# Nanobody variants against an acyl carrier protein

The target is an acyl carrier protein from Eubacteriales.

Target sequence: MNHIYVNIYIDKVKFYIVYYEQNEKRKIKDDEIILPISFSIGDKLFYIKKLISTVIDQYNIETYNLEVDNDIGVEIVDAVKMEGVLEELFSSKGVILWK

Starting nanobody, numbered sequentially rather than by an antibody scheme: QVQLQESGGGLVQPGGSLRLSCAASGFNLSEHFLYWVRQAPEKGLEWVSTIEGEINFEYYKDSVKGRFTVSRDNAKNTLYLQMNSLKPEDAAQYYCAKVRSGGDRGGSGGDAFDYRGQGTQVTVSS

Predicted complex (target, then binder):
Amino acid sequence: MNHIYVNIYIDKVKFYIVYYEQNEKRKIKDDEIILPISFSIGDKLFYIKKLISTVIDQYNIETYNLEVDNDIGVEIVDAVKMEGVLEELFSSKGVILWK
Amino acid sequence: QVQLQESGGGLVQPGGSLRLSCAASGFNLSEHFLYWVRQAPEKGLEWVSTIEGEINFEYYKDSVKGRFTVSRDNAKNTLYLQMNSLKPEDAAQYYCAKVRSGGDRGGSGGDAFDYRGQGTQVTVSS
Repeated sequence: MNHIYVNIYIDKVKFYIVYYEQNEKRKIKDDEIILPISFSIGDKLFYIKKLISTVIDQYNIETYNLEVDNDIGVEIVDAVKMEGVLEELFSSKGVILWK
Repeated sequence: QVQLQESGGGLVQPGGSLRLSCAASGFNLSEHFLYWVRQAPEKGLEWVSTIEGEINFEYYKDSVKGRFTVSRDNAKNTLYLQMNSLKPEDAAQYYCAKVRSGGDRGGSGGDAFDYRGQGTQVTVSS
């Protein structure tokens, strides 16, 4: 079972993928995506949605956690929009929130 | 030691083509997100494209979409940028870039491309 953790920051999105099998836990991938400062909010949403969708399919992701960085100030609105787009994406692909 | 070296720039007329190369060492470029970025005189660093080959991800700035194509040769550990239908606005110093992976990273504002080479100059005469 492959799980993704996604953390949204002001200038990047960090994610890592963990493989779970019974009593084993292995990190498969740990990476981050730069959100170019030149992106409009629409470009950011499309970019991150396309990228995370590709990751879900490539790694057969089944469950997720999604968080927004606590120190976001003026960009909290953009981060909340990205959070919403990714929650919709996970739901549309049958990826289940990890409790 | 991570190193990137750009080459292939030059002078072209509007509508011309160039192919930039980025030779990578100290890491396998197939395993990372890589970026083409550019800087015109007195301007900030501008993102051009993103590529990640394991998941076949490519994404381009709107103004270059359809004209620029990223690709790579894993055997040579080299990233390419094919630039067609070049315009005066494309004139800049071009860099390939990588973000430092792993470990705890403090957040920073702006475009945080930590590893890049010396760049290669693209000049479009009018």

All structures and binding effects here are predicted by computation, and none was measured in an experiment.

## Step 1: Ile55→Asn

The binder's Ile55, in CDR2, rests against Gln58 and Tyr59 on a target helix. What happens when it becomes asparagine?

The variant is less likely to bind, by the model, so the starting sequence remains the working design. No reliable bound arrangement emerges. Asparagine is close to isoleucine in size but polar, which suggests that hydrophobic contact matters here.

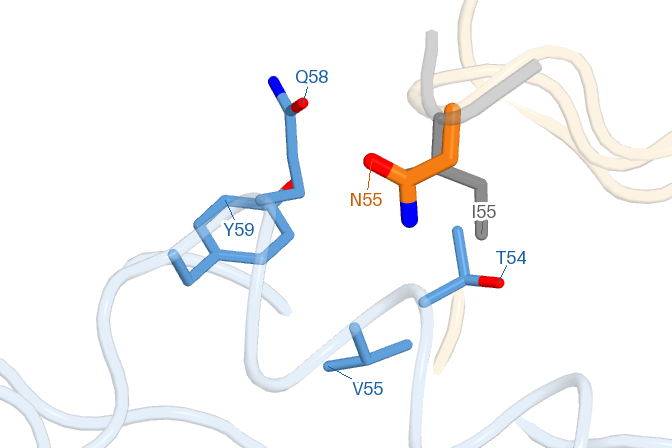
Ile55→Asn laid onto the earlier design's pose, with the old side chain gray, the new one orange, and target Thr54, Val55, Gln58 and Tyr59 blue. Each close-up shows one of several predicted models, with close polar atoms joined by dashes; only those that persist from model to model count as bonds in the text.

## Step 2: Ile55→Phe

How does phenylalanine, which is hydrophobic and larger, fare in the same spot beside target Gln58 and Tyr59?

By the model, this mutation also makes binding less likely, and Ile55 stays. The nanobody cannot be placed with confidence. Shape probably matters as well as hydrophobicity, since a flat ring needs different space from a compact, branched side chain.

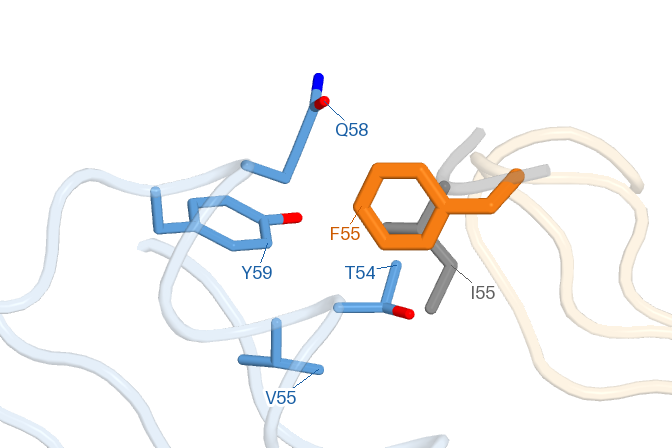
Ile55→Phe beside target Thr54, Val55, Gln58 and Tyr59.

## Step 3: Glu54→Leu

The binder's Glu54, also in CDR2, only grazes target Gln58. What comes of exchanging its charge for the hydrocarbon of leucine?

The model finds the variant less likely to bind, and Glu54 is kept. There is no dependable complex to inspect, and so faint an original contact does not explain the result.

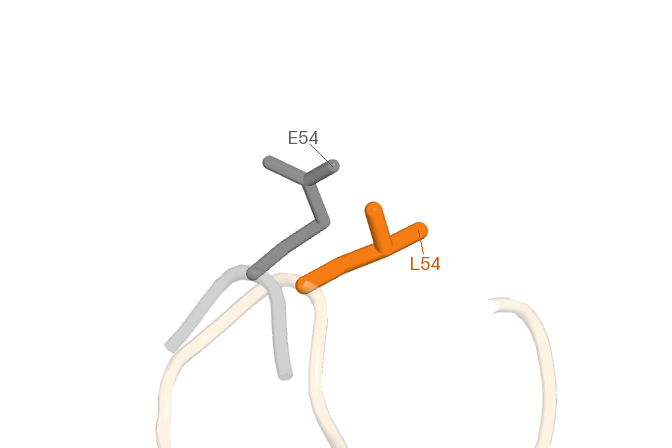
Glu54→Leu, with no target residue near enough to be drawn.

## Step 4: Phe33→Tyr, Phe57→Trp and Asp111→Ile

In CDR1, Phe33 lies against target Phe15, Asp31 and Leu51. In CDR2, Phe57 meets target Tyr47, Lys50 and Leu51. In CDR3, Asp111 touches target Ile37 and hydrogen-bonds to its backbone. What if both aromatics grow and the aspartate turns hydrophobic?

Binding becomes less likely in the model, and none of the mutations is kept. The binder's placement is uncertain. Crowding by the larger aromatics or loss of the hydrogen bond could be responsible, but this step cannot separate them.

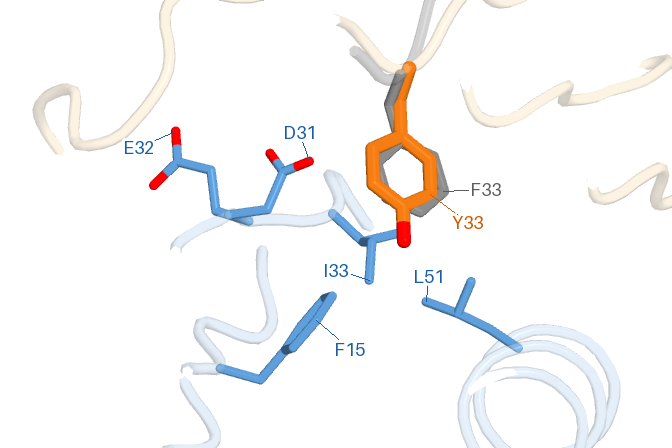
Phe33→Tyr among target Phe15, Asp31, Glu32, Ile33 and Leu51.

## Step 5: Asp111→Leu

The binder's Asp111 reaches a target loop at Ile37, making both a packing contact and a hydrogen bond. How does leucine do there as the only change?

It leaves the nanobody less likely to bind, by the model, so Asp111 remains. No convincing complex forms. Leucine might seem a natural neighbour for isoleucine, but its side chain cannot accept a hydrogen bond, and the loop's backbone may need a polar partner.

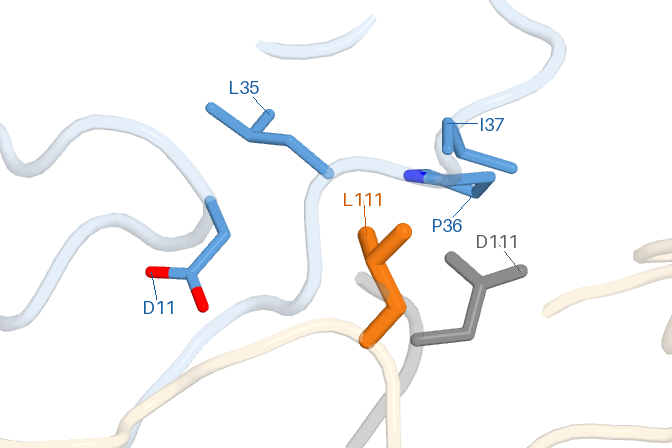
Asp111→Leu near target Asp11, Leu35, Pro36 and Ile37.

## Step 6: Phe113→Tyr

Phe113 in CDR3 leans on Ile34 in a target strand. Does adding a hydroxyl to the ring make a difference?

The variant is about as likely to bind as before, by the model, and the working design keeps Phe113. Tyrosine still covers target Ile34, which probably explains the tolerance. Elsewhere, the binder's Asp111 loses its hydrogen bond to target Ile37, so that bond alone may not account for step 5.

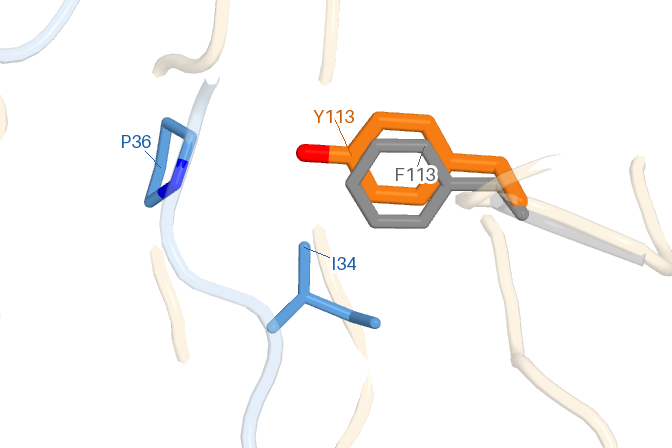
Phe113→Tyr next to target Ile34 and Pro36.

## Step 7: Phe57→Val

The binder's Phe57 spans Tyr47, Lys50 and Leu51 along a target helix. What is the effect of a smaller hydrophobic residue?

With valine, the model rates binding less likely, and Phe57 is retained. The bound orientation is unresolved, but valine is plausibly too short to cover the helical surface that the ring reaches.

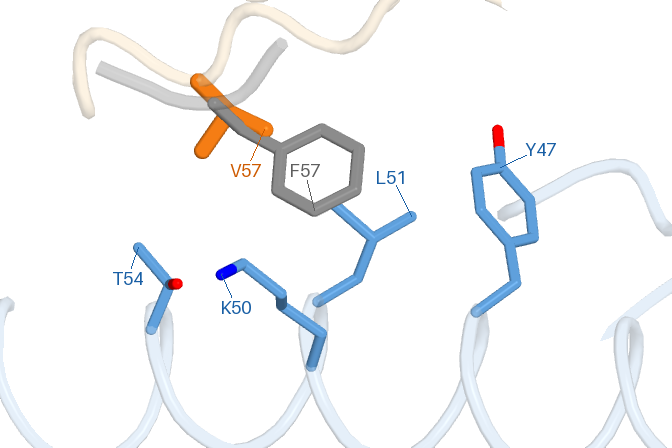
Phe57→Val facing target Tyr47, Lys50, Leu51 and Thr54.

## Step 8: Phe33→Pro

The binder's Phe33 bridges Phe15 and Asp31 on the target's strands and Leu51 on its helix. What happens when small, rigid proline takes its place?

The nanobody is more likely to bind, by the model, and this variant becomes the working design. Pro33 gives up the ring's contacts and settles against target Ile33, while the binder's Glu54 gains a backbone hydrogen bond with target Gln58. Proline may steady CDR1 or let the binder sit a little differently.

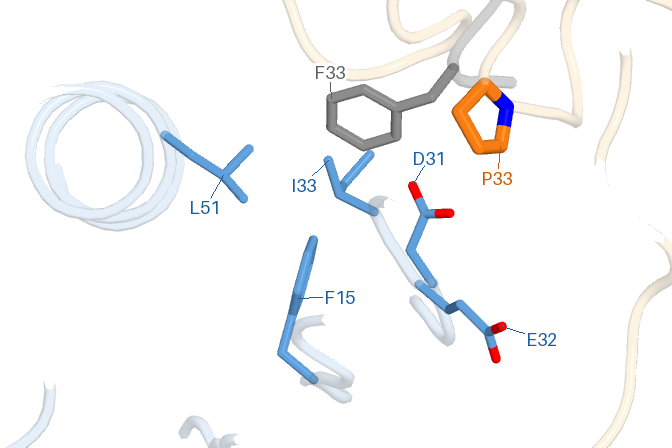
Phe33→Pro with target Phe15, Asp31, Glu32, Ile33 and Leu51.

## Step 9: Pro33→Phe, Arg100→Asn and Gly109→Ala

The binder's Pro33 now touches target Ile33. In CDR3, Arg100 has no lasting contact and Gly109 just brushes target Ile37. How does phenylalanine fare when it returns alongside two CDR3 mutations?

By the model, this combination is more likely to bind, and all three mutations enter the working design. Phe33 meets target Phe15, Asp31, Glu32, Ile33 and Leu51, and the binder's Thr50 and Phe57 also reach target Ile33. Asn100 only skims target Glu32, as Ala109 does target Ile37.

This design differs from the start only at positions 100 and 109, so one or both of those mutations appear to help. They may act through the shape of CDR3, though neither is tested alone.

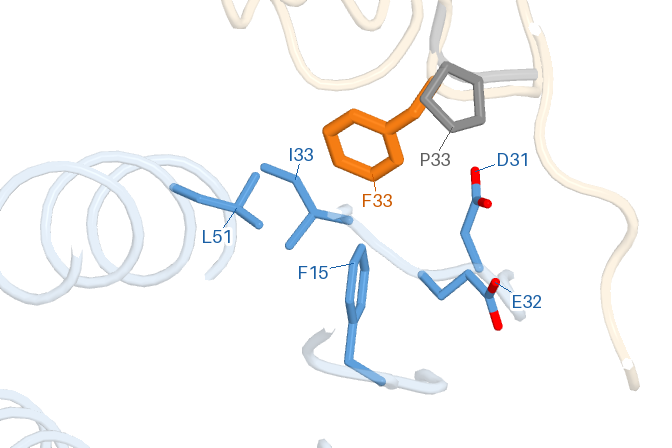
Pro33→Phe amid target Phe15, Asp31, Glu32, Ile33 and Leu51.

## Step 10: Tyr59→Glu, Asn100→His and Gly102→Tyr

The binder's Tyr59, in CDR2, lies across target Phe46, Tyr47 and Lys50. In CDR3, Asn100 skims target Glu32 and Gly102 has no regular partner. What follows from removing a ring in CDR2 and adding two in CDR3?

The result is far less likely to bind, by the model, and is set aside. No trustworthy complex appears. Glutamate could in principle pair with target Lys50, but it cannot replace aromatic packing. That is a plausible cause, although the CDR3 mutations may contribute.

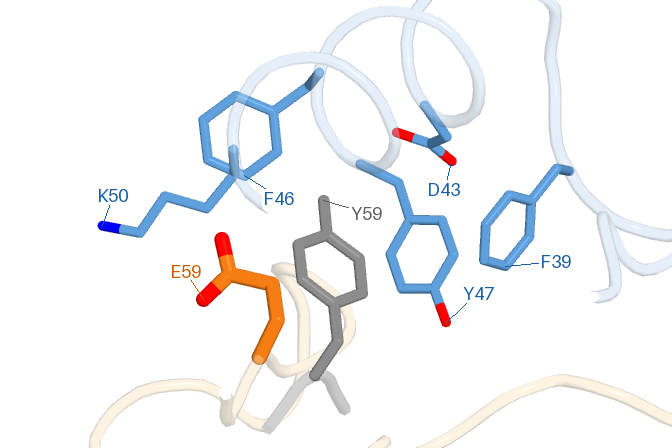
Tyr59→Glu near target Phe39, Asp43, Phe46, Tyr47 and Lys50.

## Step 11: Glu52→Leu, Ala112→Glu and Phe113→Tyr

Glu52 in CDR2 forms a salt bridge with target Lys29 but also sits near the like charge of target Asp31. Ala112 and Phe113 in CDR3 both touch target Ile34. How does changing all three balance out?

The model judges binding less likely, so the working design stands. Leu52 hardly reaches target Asp31, Glu112 finds no steady partner, and Tyr113 only grazes target Ile34. The binder's Glu54 and Ile55 shift toward target Tyr59, with Ile55 leaving target Phe15 and Lys29. Since Phe113→Tyr alone was neutral earlier, the lost salt bridge and the new charge at 112 are the likelier causes.

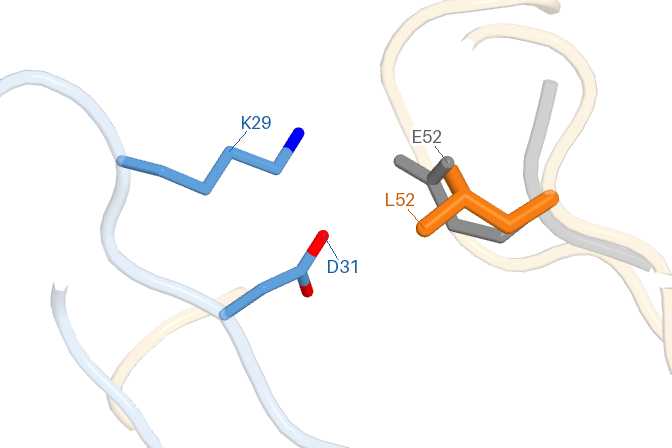
Glu52→Leu opposite target Lys29 and Asp31.

## Step 12: Ala112→Phe

The binder's Ala112 offers target Ile34 only a methyl group. What does a full aromatic ring do?

Binding is about equally likely in the model, and Ala112 stays. Phe112 keeps the contact with target Ile34 and extends to Pro36. There seems to be room here, but filling it brings no clear predicted benefit.

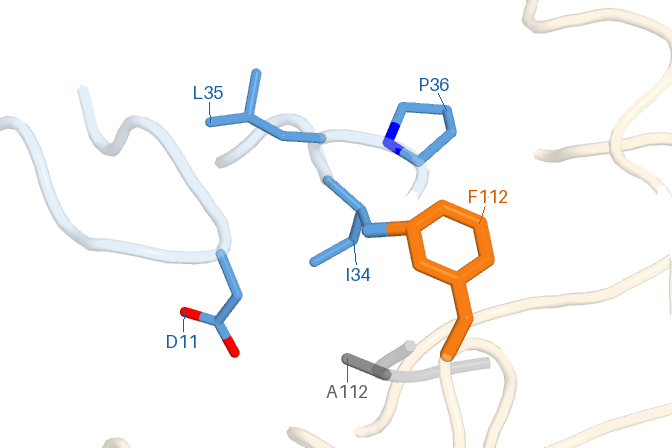
Ala112→Phe alongside target Asp11, Ile34, Leu35 and Pro36.

## Step 13: Ile55→Val, Phe57→Leu and Ser101→Gln

The binder's Ile55 now nestles among target Phe15, Lys29, Leu51, Thr54 and Val55. Its Phe57 meets target Ile33, Tyr47, Lys50 and Leu51, and Ser101 in CDR3 brushes target Glu32. What if the two hydrophobic residues shrink while the serine grows?

By the model, the nanobody becomes far less likely to bind, and the mutations are dropped. It finds no settled position on the target. Trimming two nearby side chains probably leaves the interface underfilled, in keeping with step 7, though Gln101 may play a part.

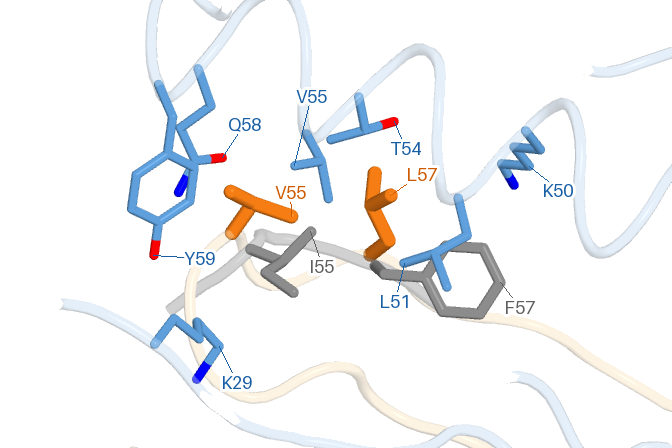
Ile55→Val and Phe57→Leu laid onto the earlier design's pose, near target Lys29, Lys50, Leu51, Thr54, Val55, Gln58 and Tyr59.

## Step 14: Asn56→Leu

Asn56 in CDR2 makes only light contact with target Thr54 and Gln58. Does it matter whether this side chain is polar or hydrophobic?

The model sees essentially no change in the likelihood of binding, and Asn56 is retained. Leu56 makes a backbone hydrogen bond with target Gln58. Such a bond does not use the leucine side chain, which may explain why either residue serves.

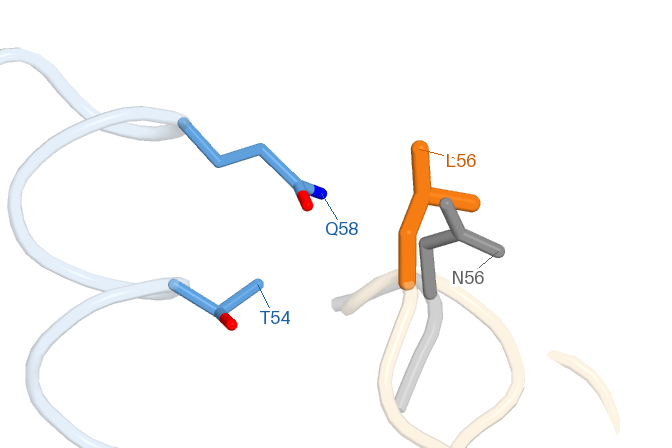
Asn56→Leu beside target Thr54 and Gln58.

## Step 15: Phe33→Leu

The binder's Phe33 is surrounded by target Phe15, Asp31, Glu32, Ile33 and Leu51. How does leucine, hydrophobic but without a ring, compare?

This single mutation makes binding far less likely, by the model, so Phe33 stays. Leu33 touches target Asp31 and Ile33 and makes a backbone hydrogen bond with Asp31, but misses Phe15, Glu32 and Leu51. The binder's Thr50 and Phe57 lose target Ile33, and its Ile55 loses target Phe15, although its Glu54 gains a hydrogen bond to target Tyr59.

The ring appears to organize the surrounding packing. Size cannot be the whole explanation, because proline helped with the earlier CDR3, perhaps through a rigidity that leucine lacks.

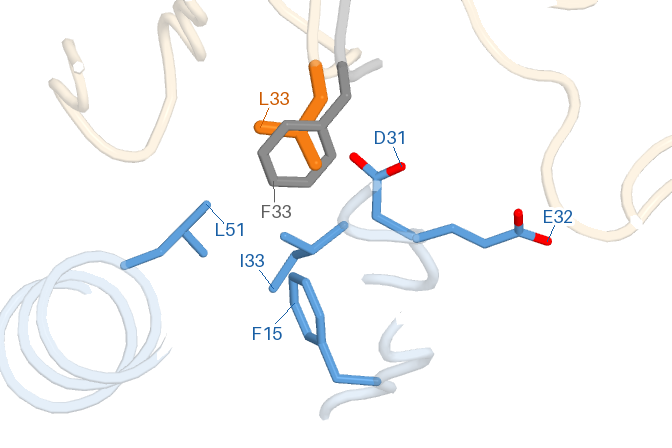
Phe33→Leu among target Phe15, Asp31, Glu32, Ile33 and Leu51.

## Step 16: Ile55→Leu, Gly102→His and Ser108→Asn

The binder's Ile55 fits between target Phe15 and Lys29 on the strands and Leu51, Thr54 and Val55 on the helix. Gly102 and Ser108 in CDR3 make no persistent contact. What happens when they change and isoleucine becomes its isomer?

The variant is far less likely to bind in the model and is not carried forward. Leu55 touches only target Val55 and Tyr59, while His102 and Asn108 find no steady partners. The binder's Phe33 loses target Glu32, and its Thr50 and Phe57 lose target Ile33. Altered branching at 55 may loosen the whole cluster, but an effect from CDR3 cannot be excluded.

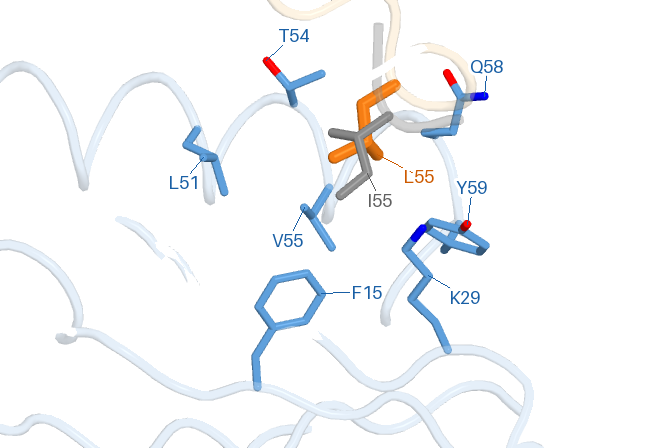
Ile55→Leu with target Phe15, Lys29, Leu51, Thr54, Val55, Gln58 and Tyr59.

## Step 17: Tyr59→Arg, Val99→Thr and Ser108→Ala

The binder's Tyr59 covers target Phe46, Tyr47 and Lys50. In CDR3, Val99 presses on target Ile34 and Ser108 has no stable contact. What do arginine, threonine and alanine do in their places?

Together they make binding far less likely, by the model, and the working design is unchanged. The predicted complex is too uncertain to read. Arginine may be repelled by target Lys50, and threonine brings a hydroxyl to a hydrophobic contact, but their shares are unknown.

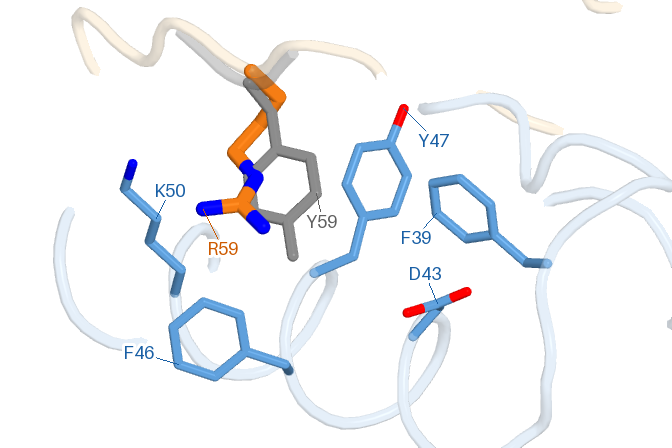
Tyr59→Arg laid onto the earlier design's pose, near target Phe39, Asp43, Phe46, Tyr47 and Lys50.

## Step 18: Glu52→Ile, Arg105→Gly and Gly106→Asp

The binder's Glu52 pairs with target Lys29, close to target Asp31. Arg105 and Gly106 in CDR3 lightly touch target Asp11. How does redistributing these charges turn out?

The model rates this variant far less likely to bind, and it is discarded. No clear binding mode emerges. Isoleucine cannot form the salt bridge, and a more negative CDR3 may be repelled by target Asp11. Either or both could be at work.

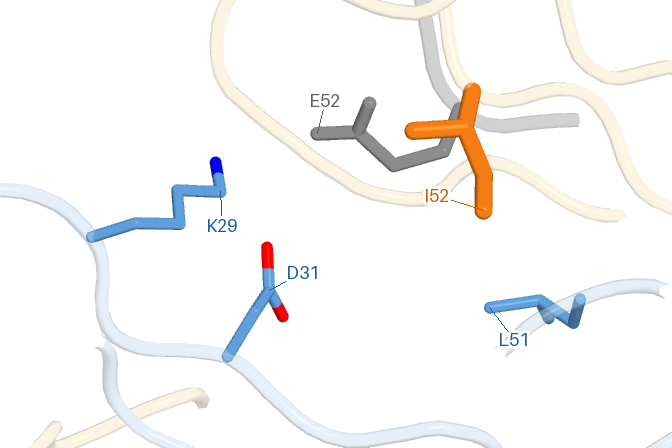
Glu52→Ile facing target Lys29, Asp31 and Leu51.

## Step 19: His32→Gln

His32 in CDR1 makes glancing contact with target Asp31. What is the effect of glutamine, a flexible polar residue?

The nanobody is more likely to bind, by the model, and Gln32 joins the working design. It touches target Asp31 just as lightly, and the binder's Ile55 loses contact with target Leu51. These contacts do not explain the gain.

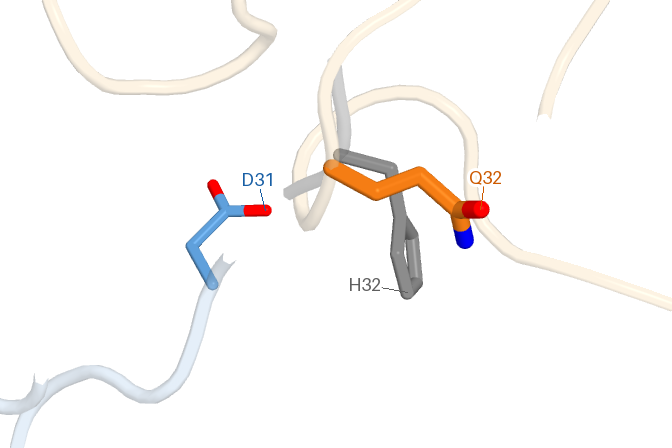
His32→Gln next to target Asp31.

## The best design of the series

The top-ranked design carries His32→Gln, Arg100→Asn and Gly109→Ala. By the model, it is far more likely to bind than the start, and its interface is predicted with confidence.

Final sequence: QVQLQESGGGLVQPGGSLRLSCAASGFNLSEQFLYWVRQAPEKGLEWVSTIEGEINFEYYKDSVKGRFTVSRDNAKNTLYLQMNSLKPEDAAQYYCAKVNSGGDRGGSAGDAFDYRGQGTQVTVSS

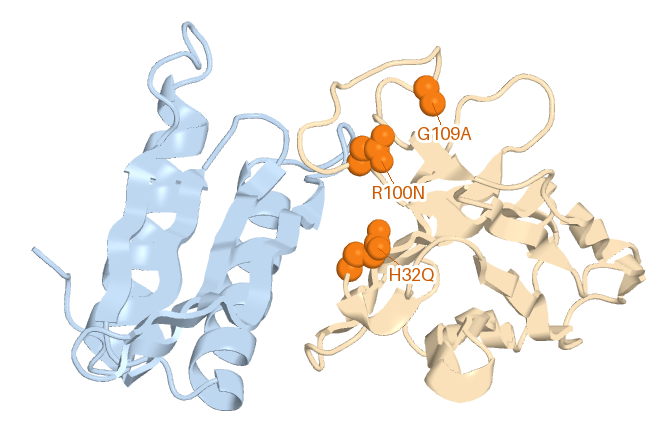
The whole final complex, with the target pale blue, the binder pale orange and the side chains that differ from the start as orange spheres.

## What this target wants from a binder

The predictions favor a closely fitted hydrophobic core. The binder's Phe33, Ile55 and Phe57 cover the patch around target Phe15, Ile33, Leu51 and Val55, and its Tyr59 lies on target Phe46, Tyr47 and Lys50. Alongside, the binder's Tyr35 and Val99 hold target Ile34, and framework Trp47 covers target Pro36 and Phe39.

Around this core, they favor matched polar groups. The binder's Glu52 and Glu54 pair with target Lys29, and its Arg105 with target Asp11. Its Tyr35 and Asp111 hydrogen-bond to the target backbone at Ile34 and Ile37, and its Thr50 to target Tyr47. At the rim, the predictions prefer Gln32 and the combination of Asn100 and Ala109 in the binder, while Leu56, Phe112 and Tyr113 are each merely tolerated.

The single mutations argue against leucine at binder positions 33, 54 or 111, asparagine or phenylalanine at 55, and valine at 57. With less certainty, because they were changed only in combinations, the predictions also favor keeping the acid at 52, avoiding charge at 59 and 112, and choosing isoleucine over valine or leucine at 55.